Client: The target is a DUF4277 domain-containing protein from Cyanophyceae.

Target sequence: MAHLPQQIISERIDDVVLLLEVMKKMGLPEILNQYLPRHWKQEGLDWGWVACIWLSYIISQGDHRKVRVREWVEQRHYTIEQVCGIKIRETDFTDDRLGILLKRLSKPETWK

Starting antibody Fv: VH: EVKLVESGGDLVKPGGSLKLSCAASGFTFSSYFMSWVRQTPDKRLEWVATINADGSKTYYPDSVKGRFTISRDNAKNTLYLQIDSLKSEDTAIYFCARDEDDIIMAYWGQGTSVTVSS VL: DIVMTQSPATLSVTPGDRVSLSCRASQTAEVYLHWYQQKSHESPRLLIKFVDTLQSGIPSRFSGSGSGSDFTLSINSVEPEDVGVYYCQNVYEPPATFGGGTKLEIK

Consultant: Every structure here is computed, and every binding outcome is inferred from those models rather than measured.

Client: The first round pairs HC S31N with LC Y32S. Is that a stronger or weaker binder than the start?

Consultant: Neither; predicted binding is about on par, so the start remains the incumbent. I number each chain sequentially, with HC for heavy and LC for light; other residues are the target's. HC S31 only grazes E90, and asparagine finds no steady partner. The small LC serine gives up tyrosine's packing on H39, and a few HC contacts fade, apparently at little cost.

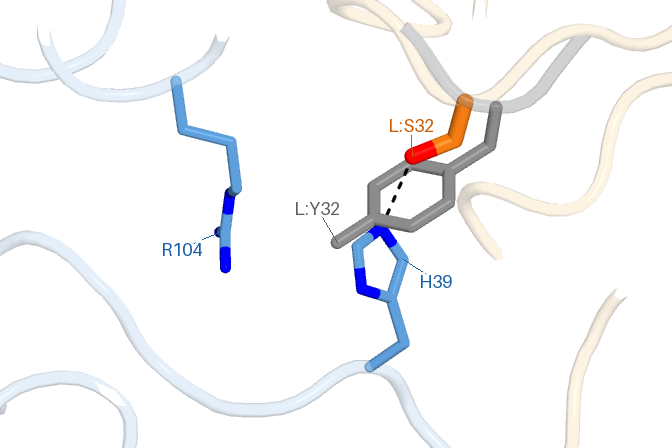
LC Y32S beside target H39 and R104, with old side chains gray, new ones orange and target residues blue. The close-ups each come from a single predicted structure, whose polar contacts are dashed; a bond that most other predictions lack is treated as absent in the text.

Client: Are HC F33Y and HC S35R tolerated without loss of affinity?

Consultant: No, predicted affinity falls. In CDR-H1, HC F33 lies against K41 and E43, and HC S35 brushes K41. The variant has no reliable pose to inspect, but a long, positive arginine may crowd and repel that lysine.

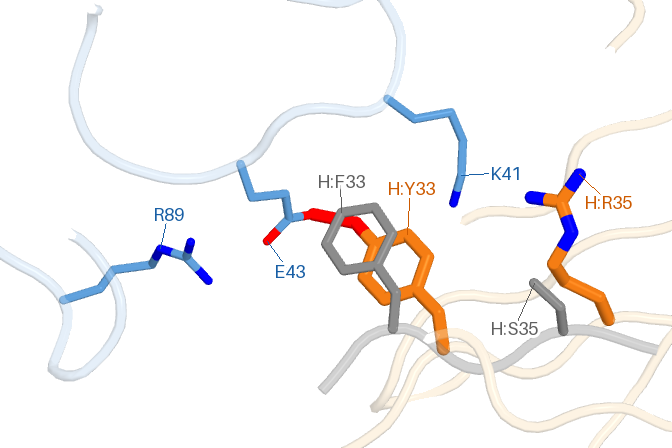
HC F33Y and HC S35R near target K41, E43 and R89.

Client: Would LC V91I count as affinity-maturing?

Consultant: Yes, it matures predicted affinity and becomes the incumbent. This CDR-L3 position keeps its backbone hydrogen bonds to H39 and W40, while isoleucine adds packing on K41. The extra carbon probably fills space beside the lysine's hydrocarbon stem.

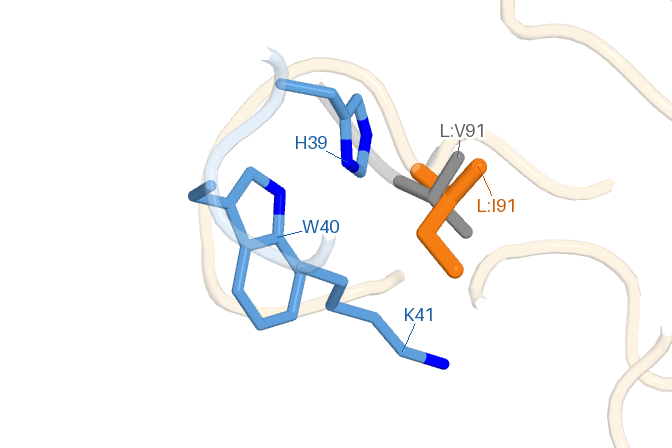
LC V91I with target H39, W40 and K41.

Client: Do HC I103V and LC I91L make the binder less effective?

Consultant: No, it is modelled as about equally effective, and the incumbent stays. Both positions lose their packing on K41, but HC V103 in CDR-H3 still meets H39 and LC L91 keeps the backbone bonds. That cautions against explaining the previous gain by K41 packing alone.

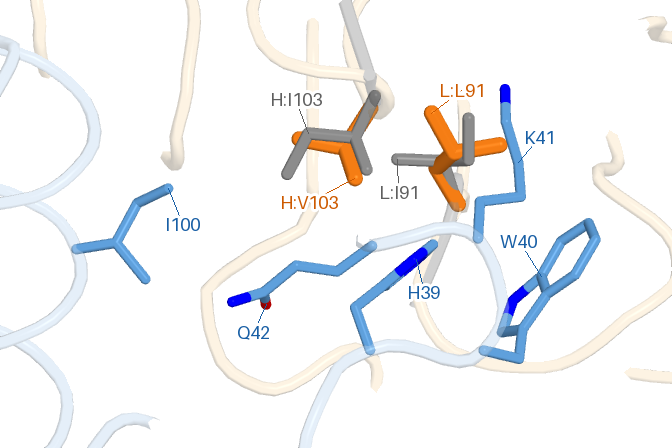
LC I91L and HC I103V with target H39, W40, K41 and Q42.

Client: Does HC Y59K with HC D99N lose or gain affinity?

Consultant: It loses a great deal of predicted affinity. In the incumbent, HC Y59 in CDR-H2 rests on W40, and HC D99 in CDR-H3 forms a salt bridge with K41. No dependable pose emerges afterward. Removing a negative charge and adding a positive one near K41 could both hurt.

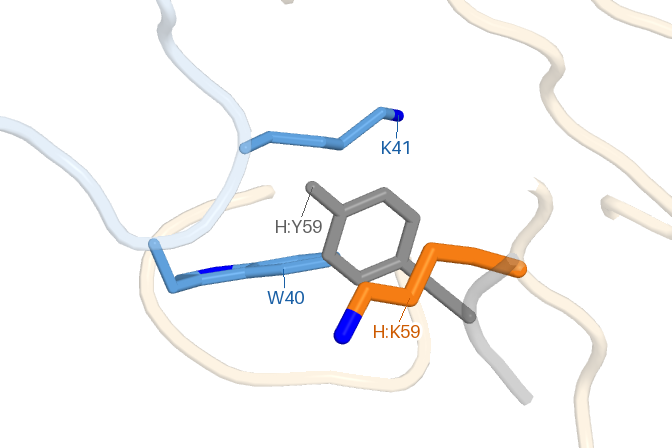
HC Y59K beside target W40 and K41.

Client: Is HC F33W bad news for binding?

Consultant: Neither good nor bad in the predictions, so it isn't kept. Tryptophan preserves the packing on K41 and E43 and adds a hydrogen bond to E43. However, HC T50 loses its packing on K41, and HC N52 on E43, perhaps cancelling the benefit.

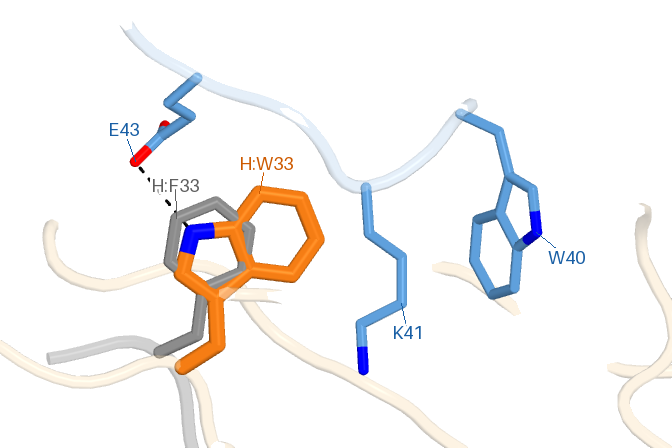
HC F33W with target W40, K41 and E43.

Client: Is HC D102Y with LC Y92N stronger or weaker than the incumbent?

Consultant: Predicted stronger, and both mutations carry forward. In CDR-H3, tyrosine trades aspartate's salt bridges to R89 and R97 for packing across K41, Q42, E43 and R97, plus a hydrogen bond to R97. LC N92 retains the backbone bond to W40. Broader packing may outweigh the lost charge, though either mutation could be responsible.

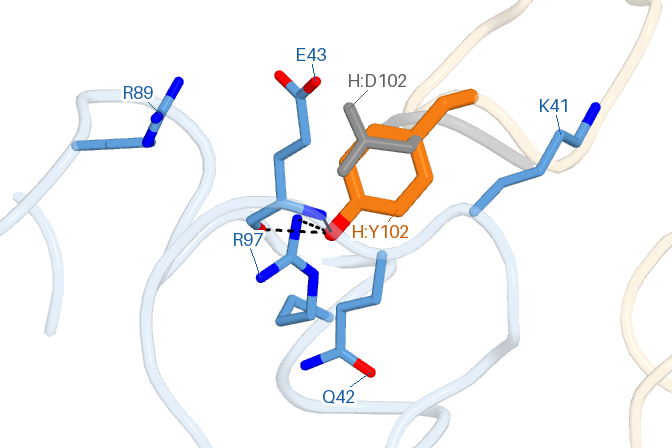
HC D102Y among target K41, Q42, E43, R89 and R97.

Client: Are HC D101W and LC T53V tolerated?

Consultant: No, computed affinity drops. HC D101 in CDR-H3 makes a salt bridge with R97, whereas tryptophan merely skims E43. In CDR-L2, valine lacks the hydroxyl that lets LC T53 hydrogen-bond to K103. Two positive target residues lose polar partners, a plausible cause.

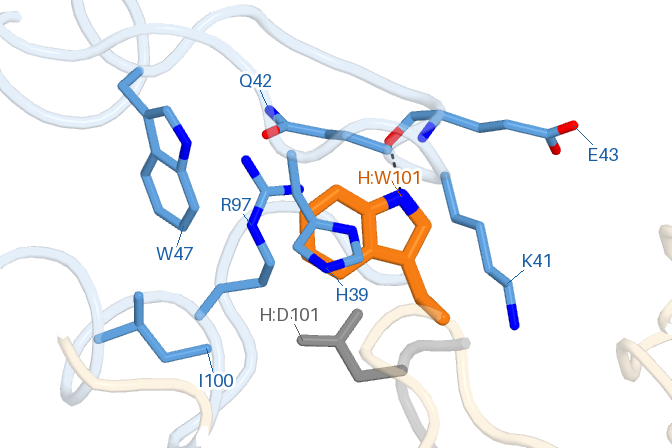
HC D101W with nearby target residues, including E43 and R97.

Client: Does LC F50H mature affinity?

Consultant: No, predicted affinity stays flat, and the incumbent holds. This CDR-L2 phenylalanine covers D96, I100 and K103 on a target helix. Histidine, another flat ring, still covers the last two, which seems sufficient despite mixed gains and losses elsewhere.

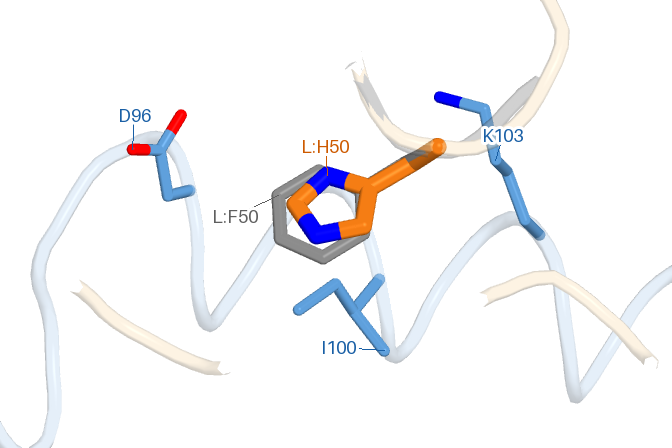
LC F50H against target D96, I100 and K103.

Client: Do LC K49Y and LC P94I render it less effective?

Consultant: Yes, less effective by prediction. Framework residue LC K49 packs against D96 and forms a salt bridge with it; tyrosine offers only a hydrogen bond. In CDR-L3, isoleucine sits on W40 as proline does. I suspect the lost charge pair, although removing proline could also loosen the loop.

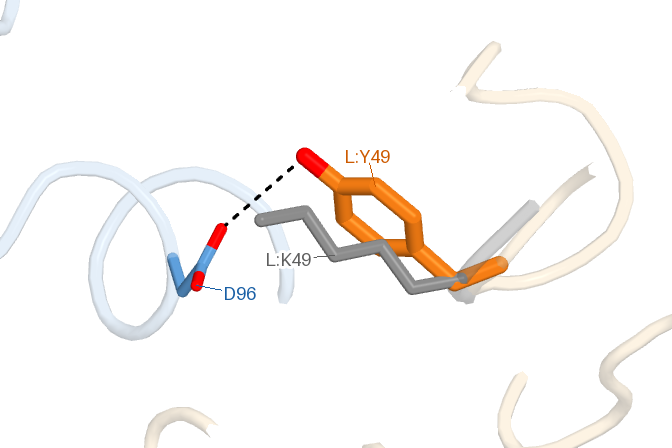
LC K49Y beside target D96.

Client: Is affinity gained or lost with HC K57D and HC Y59R?

Consultant: Lost, and heavily, in the models. In CDR-H2, aspartate replaces a glancing contact with E43 by a salt bridge to K41. Arginine still packs on W40 and K41, but brings its positive charge close to that lysine, and LC N92 loses its bond to W40. Repulsion would fit both this round and the one containing HC Y59K, though neither isolates it.

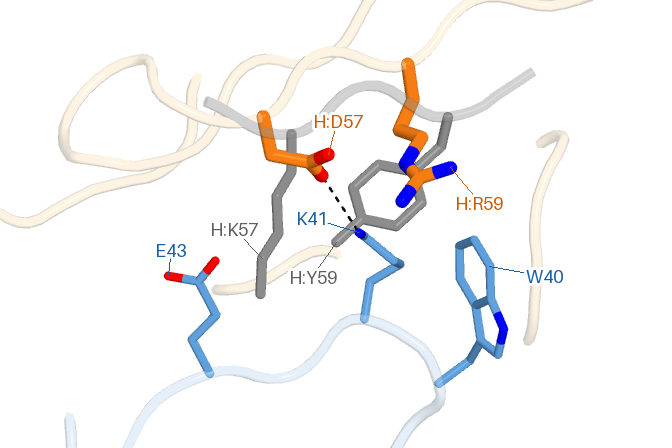
HC Y59R and HC K57D with target W40, K41 and E43.

Client: Are HC F33S and HC D99Q bad news?

Consultant: Yes, very bad news for predicted binding. Serine loses the ring's packing on E43, neutral glutamine gives up the salt bridge and scarcely reaches K41, and HC N52 loses its hydrogen bond to E43. Both variants that neutralize HC D99 fare very poorly, suggesting its charge matters, though each carries a second mutation.

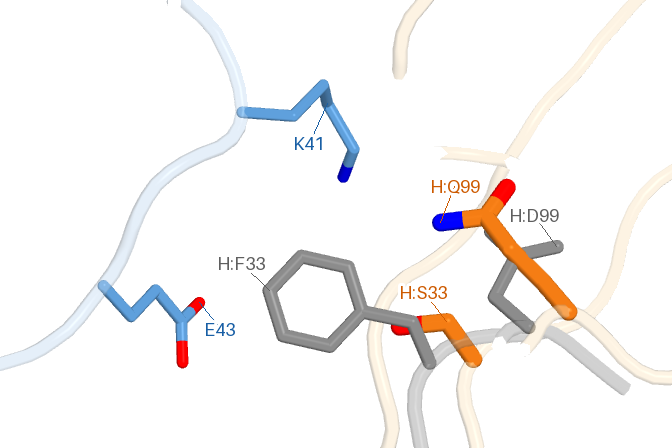
HC F33S and HC D99Q near target K41 and E43.

Client: Is HC I103P stronger or weaker than the incumbent?

Consultant: Predicted weaker. Proline keeps isoleucine's contact with H39 and adds K41, while HC D101 picks up Q42 and E43, and HC W47 leaves W40. These contacts don't clearly explain the loss; proline may force CDR-H3 into a less suitable shape.

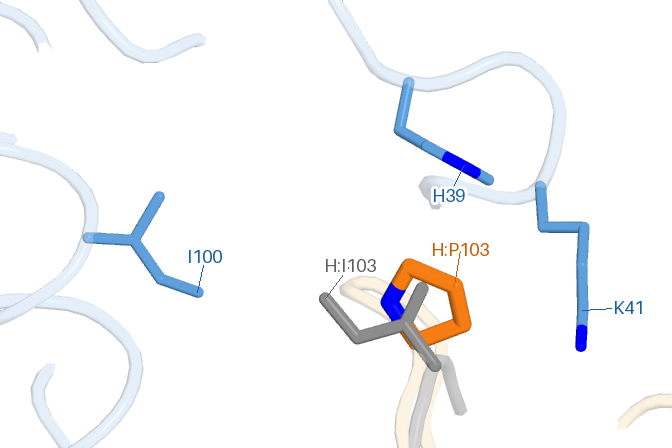
HC I103P with target H39, K41 and I100.

Client: Are HC Y102D and HC I103F tolerated without losing affinity?

Consultant: Yes, predicted affinity even improves, making this the incumbent. The restored aspartate gives up tyrosine's packing but regains salt bridges to R89 and R97. Where isoleucine meets only H39, phenylalanine also reaches K41, Q42, W47, R97 and I100. The ring plausibly fills a hollow between the target's loop and helices while its neighbor supplies charge, but their shares can't be separated.

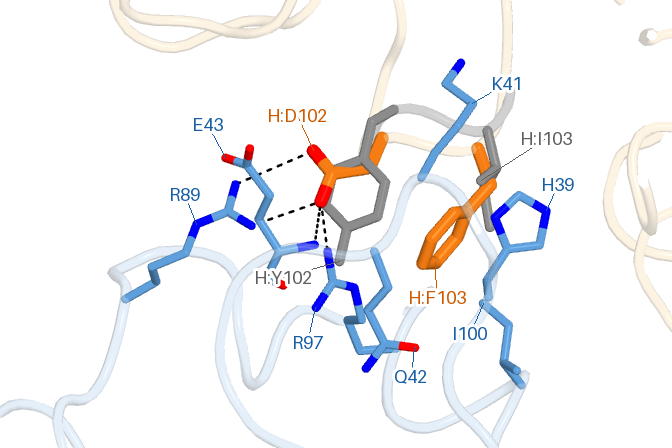
HC Y102D and HC I103F among target H39, K41, R89, R97 and I100.

Client: Would HC F33W with LC A96P be affinity-maturing?

Consultant: No, computed affinity is about level, so neither is kept. Tryptophan again adds a hydrogen bond to E43, but HC N52 loses its own. In CDR-L3, proline reaches W40 where alanine has no steady contact, yet HC W47 and LC I91 stop packing there. The new contacts seem simply to replace old ones.

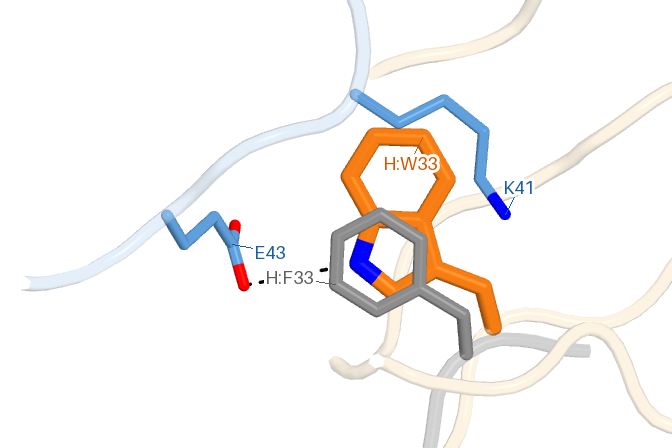
HC F33W beside target K41 and E43.

Client: Does LC F50I make the binder less effective?

Consultant: Yes, modelled binding weakens. Packing shifts from D96 and I100 to I100 and K103, and some HC contacts appear. Histidine covers that same pair without a penalty in its round, so contacts alone don't explain this. A flat ring may suit the helix surface better than a branched chain.

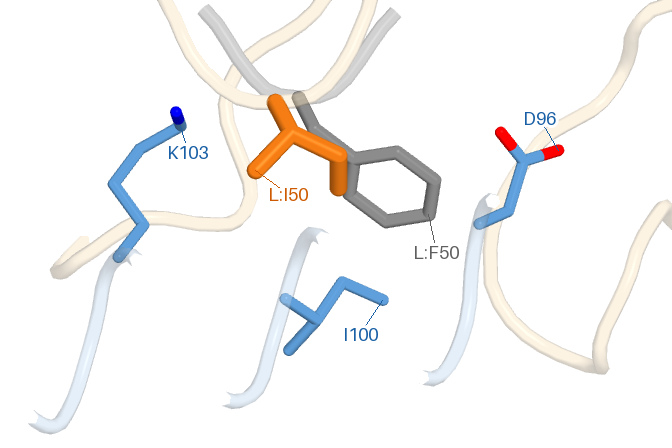
LC F50I against target D96, I100 and K103.

Client: Does HC N52H with LC Y32L lose or gain affinity?

Consultant: It suffers a large predicted loss. In the incumbent, HC N52 in CDR-H2 hydrogen-bonds to E43, and LC Y32 in CDR-L1 packs on H39 and I100. The variant yields no trustworthy pose. The earlier tolerance of LC Y32S casts suspicion on the bulkier histidine, but the tyrosine may matter more in this background.

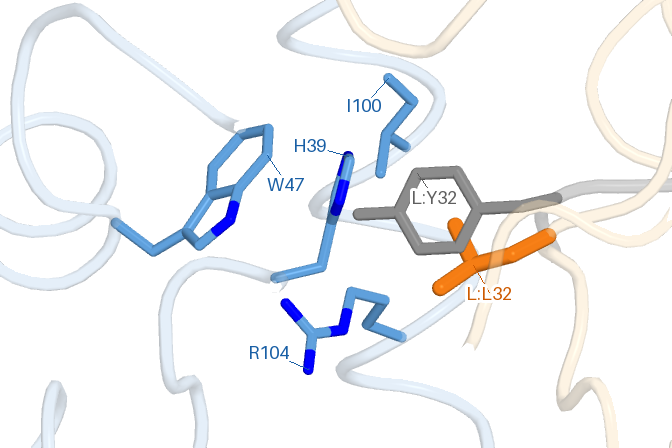
LC Y32L with target H39, W47, I100 and R104.

Client: Which design is best overall?

Consultant: The one carrying LC V91I, LC Y92N and HC I103F, with HC D102 restored. It is predicted to bind far better than the start, with moderate confidence in the interface.

Final sequence: VH: EVKLVESGGDLVKPGGSLKLSCAASGFTFSSYFMSWVRQTPDKRLEWVATINADGSKTYYPDSVKGRFTISRDNAKNTLYLQIDSLKSEDTAIYFCARDEDDFIMAYWGQGTSVTVSS VL: DIVMTQSPATLSVTPGDRVSLSCRASQTAEVYLHWYQQKSHESPRLLIKFVDTLQSGIPSRFSGSGSGSDFTLSINSVEPEDVGVYYCQNINEPPATFGGGTKLEIK

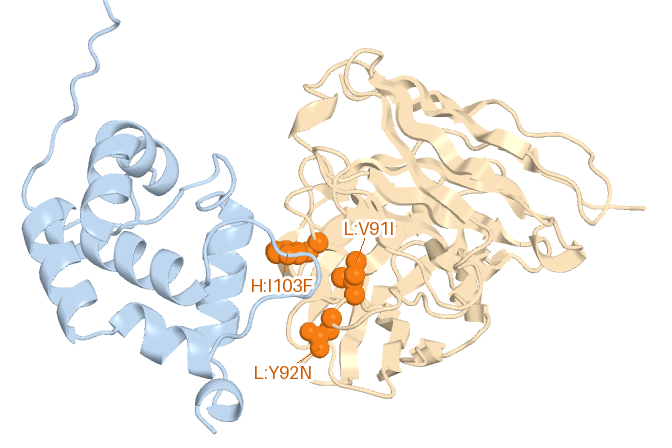
The final complex, with target pale blue, binder pale orange and side chains differing from the start as orange spheres.

Client: What does this target want from a binder?

Consultant: The predictions favor close packing around its H39 to E43 loop, supported by matching charges. That means isoleucine at LC 91, where leucine also appears acceptable, and backbone bonds from LC 91 and LC 92 to the loop. They favor rings at HC 33 over K41 and E43, HC 59 on W40 and LC 50 on the helix, and phenylalanine at HC 103 reaching between loop and helices.

For polar partners, they favor HC D99 with K41, HC D101 with R97, HC D102 with R89 and R97, LC K49 with D96, HC N52 with E43 and LC T53 with K103. Much of that evidence comes from paired mutations, and tyrosine at HC 102 also fares well beside HC I103.

They disfavor new positive charge near K41, neutralizing HC D99, proline at HC 103 and isoleucine at LC 50. An added contact that displaces another brings no evident predicted gain.